# Nanobody designs against a BrnT family toxin

The starting design was a 126-residue nanobody (VHH) directed at a BrnT family toxin from the Terrabacteria group. All structures and binding changes described here were computed from predicted interfaces, not measured.

Target sequence: MEFEWDPAKDALNIEKHGIAFEDAEDVFADPERLAEDSTKPEFGEERRRAIGRLGPNVVTVVFTDRNGRRRIISARRADKHERARYDERSETPT

Starting design: QVQLQESGGGLVQAGGSLRLSCAASGGTSDLFAMAWFRQAPGKAREFAAGIKLARGKTDYEDSVKGRFTISRDNAKNTMYLQMNSLKPEDTAVYYCAARTLFTGANSRDESAYLYWGKGTQVTVSS

Predicted starting complex, target first:
Amino acid sequence: MEFEWDPAKDALNIEKHGIAFEDAEDVFADPERLAEDSTKPEFGEERRRAIGRLGPNVVTVVFTDRNGRRRIISARRADKHERARYDERSETPT
Amino acid sequence: QVQLQESGGGLVQAGGSLRLSCAASGGTSDLFAMAWFRQAPGKAREFAAGIKLARGKTDYEDSVKGRFTISRDNAKNTMYLQMNSLKPEDTAVYYCAARTLFTGANSRDESAYLYWGKGTQVTVSS
């Protein structure tokens, strides 16, 4: 999988969320990650969201796929609801 | 607290090889990546090579690419730098550094790294 991103958005994401997109790409190596649609009308393109683990942390990465490339748009620490959904999926249901 | 200890520095003739080691100890569970920085005499400390610990993905400064190889042994919490085809321009103090995920800086920027070793001298004679 080839990854790409806008360098200006990468810089903003580092400033706002503390995560570089070069680190965020590793979320896609998490086999337990959640994937969902994140498209909004104002984007004019299909967007998806991955909720997964980067080392000891759970993060949410917004991306789009085109022509065999995965474009990273944003990355941040998962919020408490996203983390709860990730933890529930990763555990055996009782 | 994470402690980093470098070893393997020394004097070598141009064209020679050295292998640096960096052992990490203490609370290492939050570490996301490690790197080697180097500081030549009279120059700023600069990124040389980095490695993400989980999958071992590497990153190299252009001037060392193809000559230096970074690797890690997660069981020993140790990172290595194999330096081949050494040039006098590689003379520097080499520092081991380690970082977490949420750094607020680019991975080649020294400000991304929270933990630092004392450095080990590498001298390449012509």

Numbering runs sequentially along each chain, not by an antibody scheme.

The binder's CDR3 lay across the target loop containing G18 and I19 and reached the neighbouring strands, with CDR1 contributing F32 alongside it. CDR2 faced an acidic target helix, where the binder's K52 paired with D26 and hydrogen-bonded to the backbone of E22. This design was the first running best.

## 1. F102→Q

The binder's F102, in CDR3, rested against the target's I19, N57 and R77. When assessed, F102→Q was predicted to underperform the running best. Glutamine only grazed the target's G18, and the binder's G104 lost its backbone hydrogen bond to that residue. A flexible, polar side chain probably could not replace the ring's broad nonpolar face.

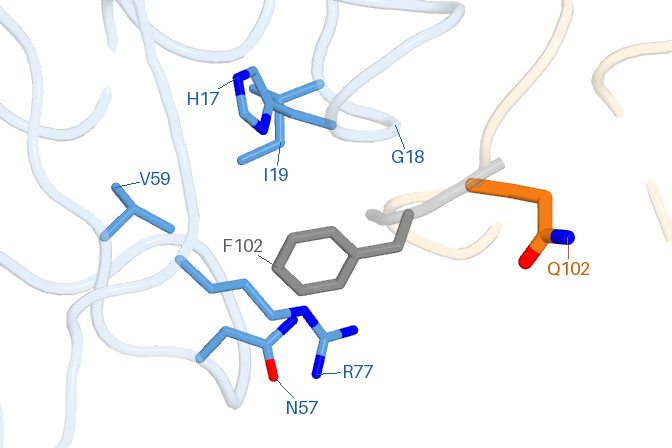
F102→Q near the target's G18, I19, N57 and R77, with the old side chain gray, the new one orange and target residues blue. In every panel, a dashed line is a polar contact in that particular model; the text counts only contacts that most of the models share.

## 2. S29→R + S107→Y

S29 in CDR1 brushed the target's P56, while S107 in CDR3 hydrogen-bonded to the target's E22. This variant was expected to bind far less tightly than the running best. It could not be placed reliably on the target. Tyrosine may have been too bulky beside E22, but either change could have been responsible.

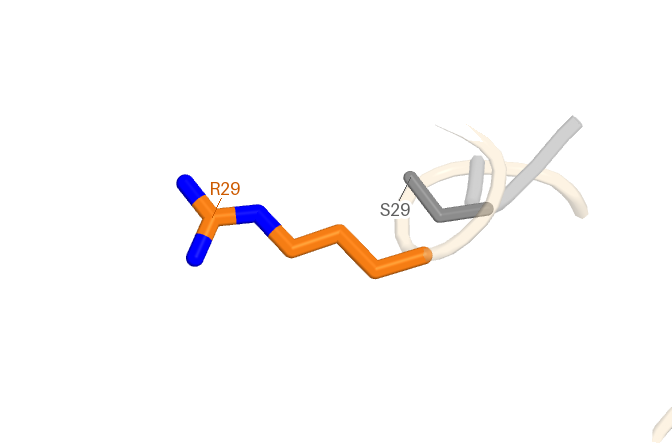
S29→R, with no target residue near enough to draw.

## 3. F32→V

F32 in CDR1 lay against the target's D23 and L54. Judged against the running best, the F32→V variant's predicted hold was looser. Valine made only a glancing contact with the target's G55. The binder's K52 gained a salt bridge to D23, but G104 lost its bond to the target's G18. Valine was probably too short to cover L54.

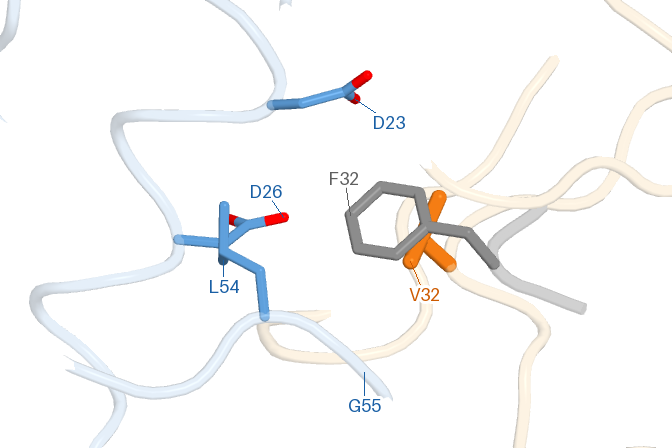
F32→V beside the target's D23, D26, L54 and G55.

## 4. L31→I + T100→Y

Neither L31 in CDR1 nor T100 in CDR3 touched the target consistently. With L31→I + T100→Y, the binder was predicted to grip better, and it became the running best.

The new side chains made no steady contact either. Elsewhere, the binder's D30, L101 and F102 gained contacts with the target's P56, I19 and V59 respectively, while F32 left L54. The changes may have adjusted the shape of the loops, though this design could not show which one mattered.

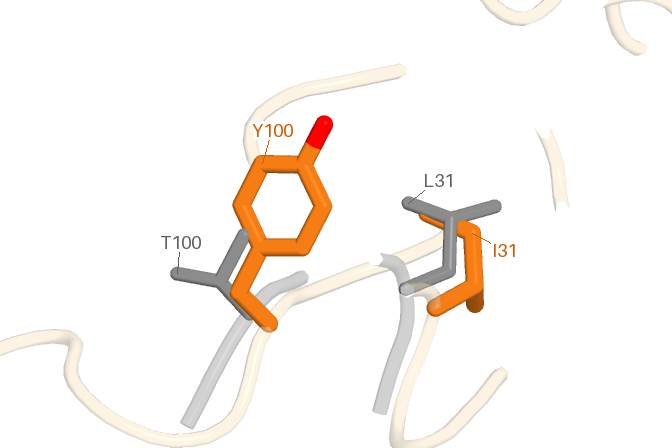
L31→I + T100→Y, with no target residue in drawing range.

## 5. R55→F + F102→Y

R55 in CDR2 leaned on the target's A29, and F102 sat among the target's I19, N57, V59 and R77. The computed verdict on R55→F + F102→Y was reduced binding.

F55 touched the target's D26 and A29. Y102 kept most of the old ring's contacts and hydrogen-bonded to R77, but exchanged V59 for G18, and the binder's G104 lost its backbone bond. That loss, or the removal of a positive charge near the acidic helix, may have outweighed the new hydrogen bond.

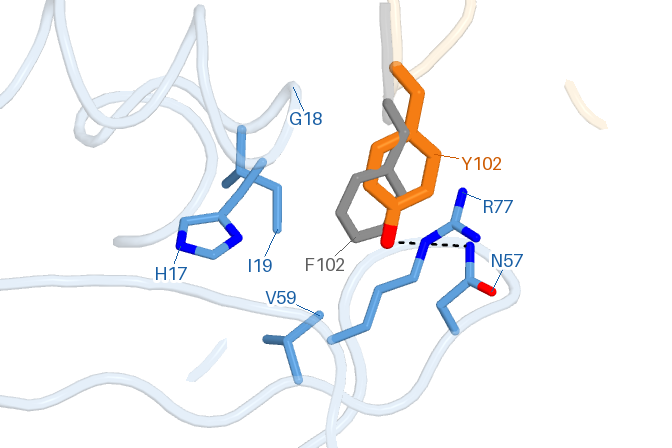
F102→Y among the target's G18, I19, N57, V59 and R77.

## 6. F102→Q

This change was repeated with I31 and Y100 in place, where F102 covered the target's I19, N57, V59 and R77. On assessment, the variant was predicted to fall far short of the running best. No dependable binding arrangement emerged, which again suggested that this patch needed a large nonpolar side chain.

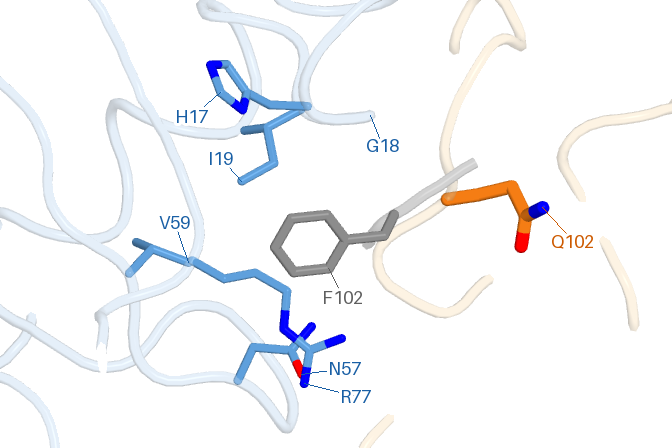
F102→Q by the target's I19, N57, V59 and R77.

## 7. R99→N + F102→N

R99 in CDR3 formed a salt bridge with the target's D23, and F102 occupied the patch around the target's I19. The variant was expected to bind much less tightly than the running best. Its position on the target was uncertain. A charge pair and an aromatic contact were removed together, so their costs could not be separated.

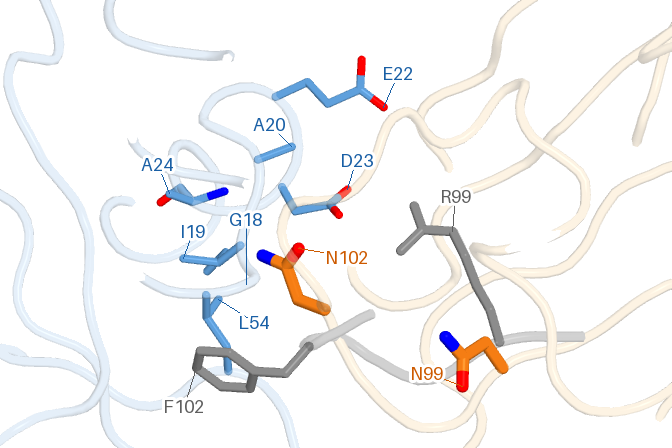
R99→N + F102→N overlaid on the earlier design's pose, near the target's I19, E22, D23 and L54.

## 8. L101→K

L101 in CDR3 nestled among the target's I19, D23, L54 and N57. Compared with the running best, the L101→K variant's modelled hold was far looser. No convincing complex was found. Although the target's D23 offered an opposite charge, lysine probably suited the nonpolar I19 and L54 poorly.

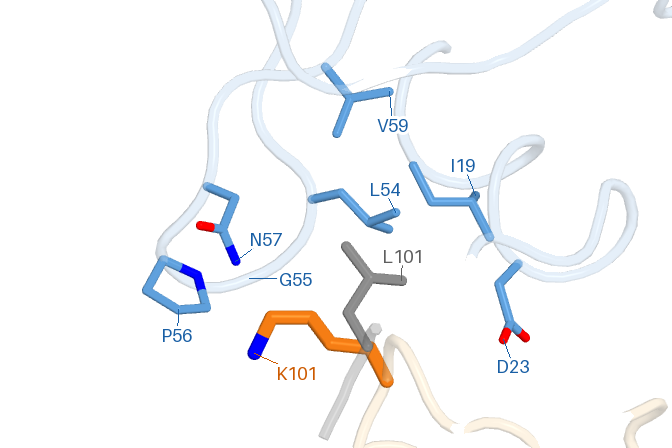
L101→K amid the target's I19, D23, L54 and N57.

## 9. L101→S + S107→R

L101 contacted the target's I19, D23, L54 and N57, and S107 hydrogen-bonded to the target's E22. With L101→S + S107→R, the predicted grip was much worse. Serine retained only L54, while arginine formed a salt bridge with E22. Lost nonpolar contact at binder position 101 was a plausible cause, though the arginine may also have contributed.

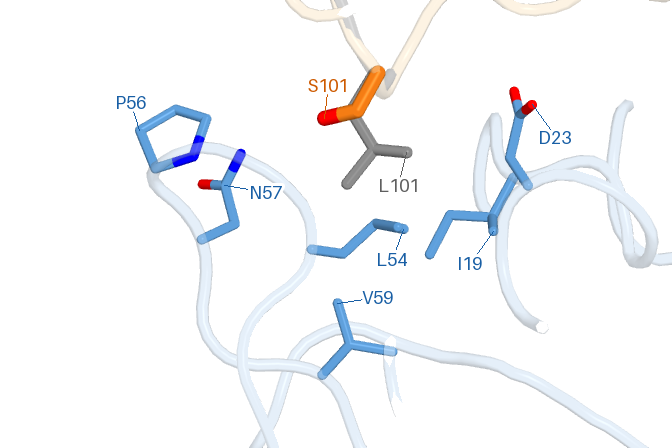
L101→S near the target's I19, D23, L54 and N57.

## 10. G104→R + S107→E

G104 in CDR3 shared a backbone hydrogen bond with the target's G18, and S107 bonded to the target's E22. The modelled verdict was sharply reduced binding. The variant had no trustworthy placement. Arginine may have crowded the close backbone approach, glutamate may have repelled E22, or both.

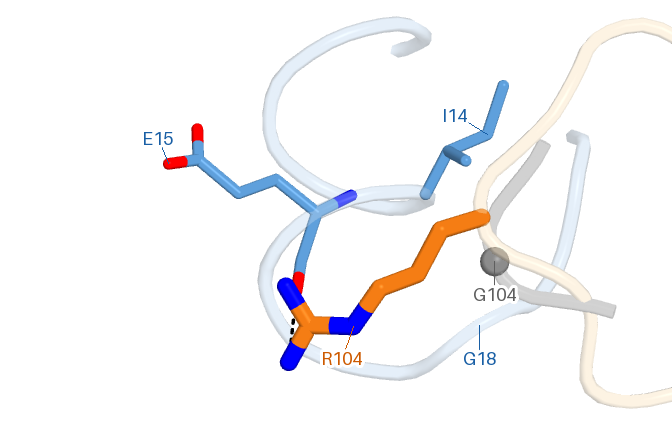
G104→R next to the target's I14, E15 and G18.

## 11. K57→D

The binder's K57, in CDR2, made a salt bridge with the target's E25. Once assessed, K57→D was predicted to underperform the running best. Aspartate brought a negative charge close to the target's E25 and D26, probably turning an attraction into a repulsion.

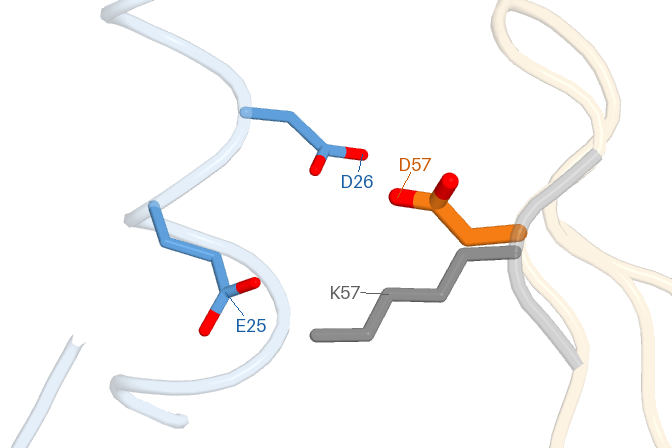
K57→D facing the target's E25 and D26.

## 12. R99→I

The binder's R99 paired with the target's D23. The R99→I variant was expected to bind far less tightly than the running best. Its binding geometry could not be established. Because this change came alone, it pointed to the arginine itself as important, most likely for offsetting the charge of D23.

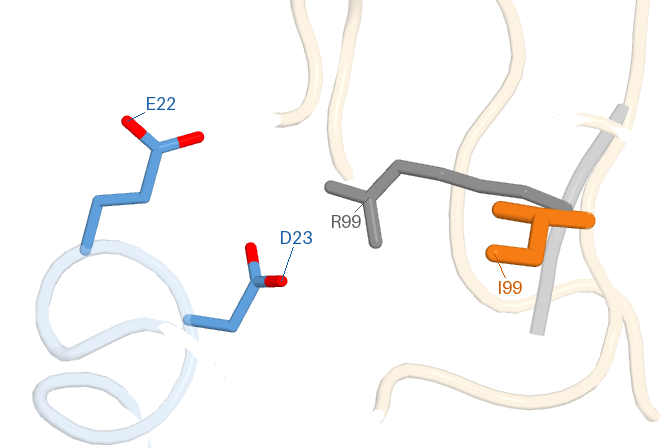
R99→I superimposed on the earlier design's pose, by the target's E22 and D23.

## 13. N106→R

N106 in CDR3 had no lasting contact with the target. Judged against the running best, the N106→R variant's predicted hold was firmer, and this change was carried forward with I31 and Y100.

Arginine formed a salt bridge with the target's D10 and lay along I14. The binder's K52 and K57 also gained salt bridges to D23 and D26 respectively, and F32 returned to the target's L54, while D30 left P56. Arginine's length probably let it reach this additional helix, offering a nonpolar stem to I14 and a charged tip to D10.

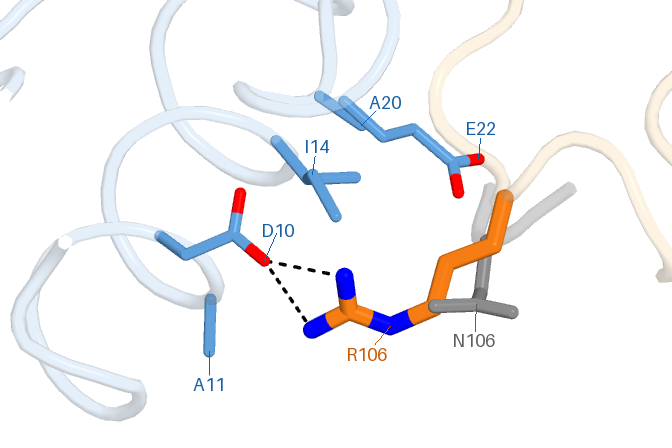
N106→R alongside the target's D10, A11, I14 and E22.

## 14. R99→N + G104→S

R99 held the target's D23 through a salt bridge, and G104 met the target's G18 backbone to backbone. With R99→N + G104→S, the binder was predicted to grip far worse. It found no credible placement. Given design 12, losing arginine may have been enough, which left the effect of serine unknown.

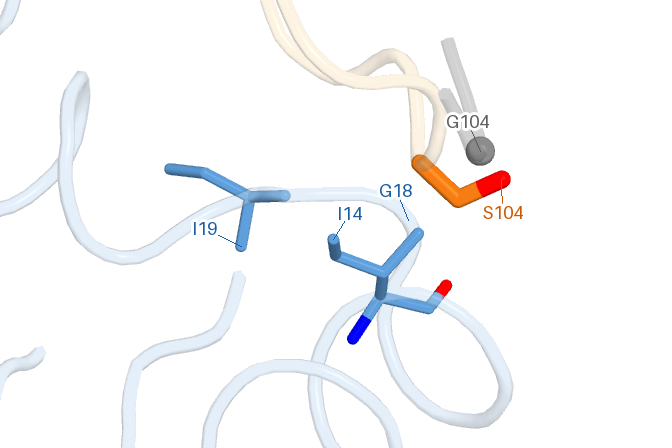
G104→S laid onto the earlier design's pose, near the target's I14, G18 and I19.

## 15. F102→P

In the running best, F102 touched the target's I19, N57 and R77. The computed verdict on F102→P was greatly reduced binding. Proline contacted only the target's G18, and the binder's neighbouring L101 came away from the target's I19 and N57. Proline probably lacked the reach of phenylalanine and may also have distorted the loop.

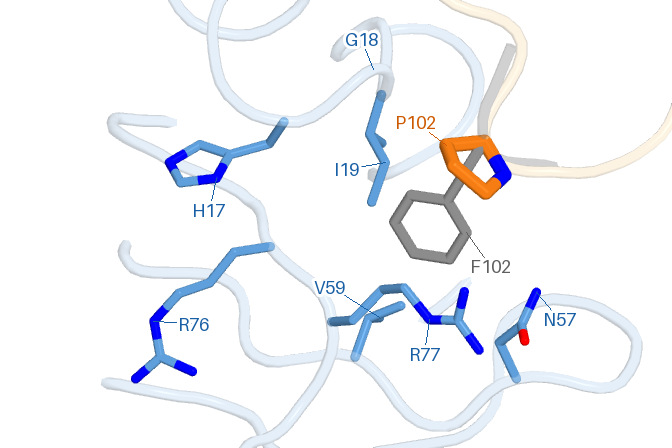
F102→P near the target's G18, I19, N57 and R77.

## 16. L101→V

L101 sat against the target's I19, D23, L54 and N57. When assessed, L101→V was predicted to perform like the running best, and it was not kept. Valine retained only I19, and the CDR2 salt bridges rearranged. The contacts did not explain why so little was lost, but the contrast with lysine suggested that nonpolar character mattered more here than exact size.

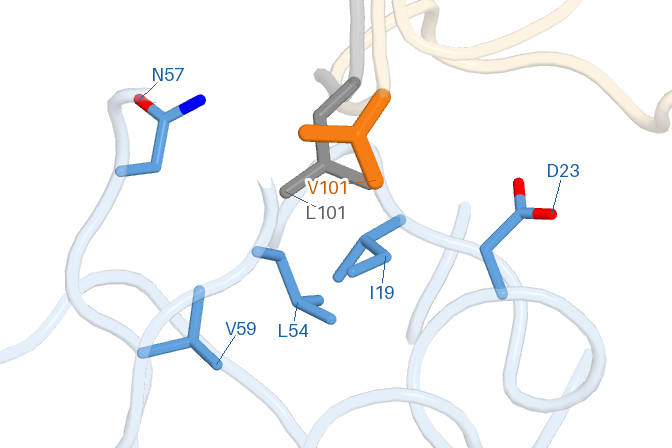
L101→V among the target's I19, D23, L54 and N57.

## 17. I31→L

The binder's I31 skimmed the target's P56, and this change restored the starting residue. The variant was expected to bind about as well as the running best, which stayed in place. Leucine touched P56 just as lightly. This suggested that Y100 supplied the gain in design 4, although the comparison was made with R106 present.

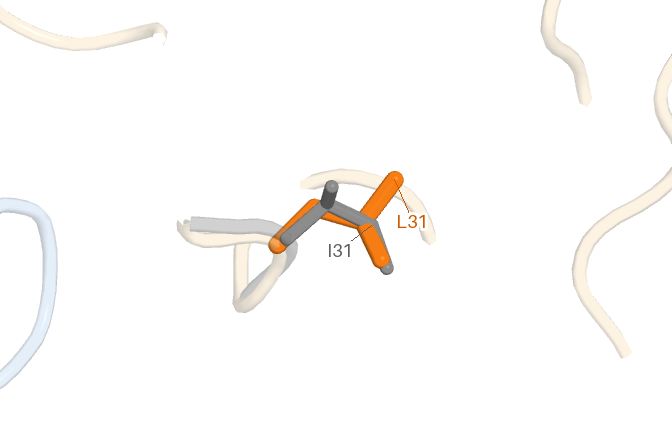
I31→L, with no target residue close enough to show.

## The final design

The best overall was design 13, carrying L31→I + T100→Y + N106→R. It was predicted to bind far better than the start, with a confidently modelled interface.

Final sequence: QVQLQESGGGLVQAGGSLRLSCAASGGTSDIFAMAWFRQAPGKAREFAAGIKLARGKTDYEDSVKGRFTISRDNAKNTMYLQMNSLKPEDTAVYYCAARYLFTGARSRDESAYLYWGKGTQVTVSS

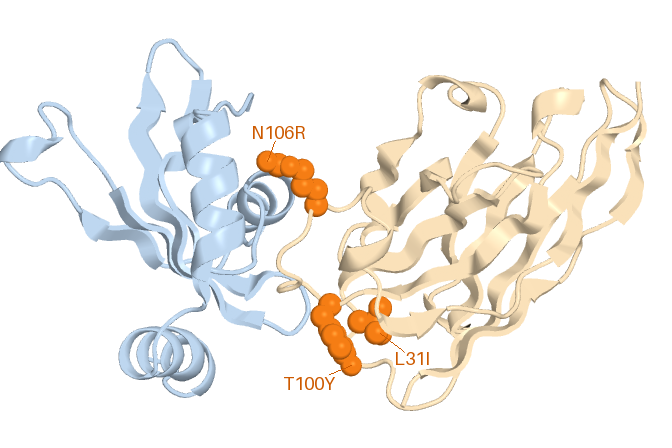
The final complex, with the target pale blue, the binder pale orange and side chains that differ from the start as orange spheres.

## What this target wants from a binder

The predictions favored a nonpolar centre flanked by positive charges. At the centre, they preferred phenylalanine at binder position 102, against the target's I19, N57 and R77, and leucine or valine at 101, beside I19. The binder's F32 covered the target's D23 and L54, and tyrosine at 100 seemed to help indirectly.

Around that centre, the predictions favored the binder's R99 for the target's D23, K57 for E25 and D26, and R106 for D10 and I14. The binder's K52 also paired with the acidic helix but was never varied. T103 and G104 bonded to the backbone of the target's G18, and S107 to E22. Keeping positions 104 and 107 small looked prudent, although neither was changed alone.

The predictions argued against glutamine or proline at binder position 102, lysine at 101, a smaller side chain at 32, loss of arginine at 99, and a negative charge facing the target's E25 and D26.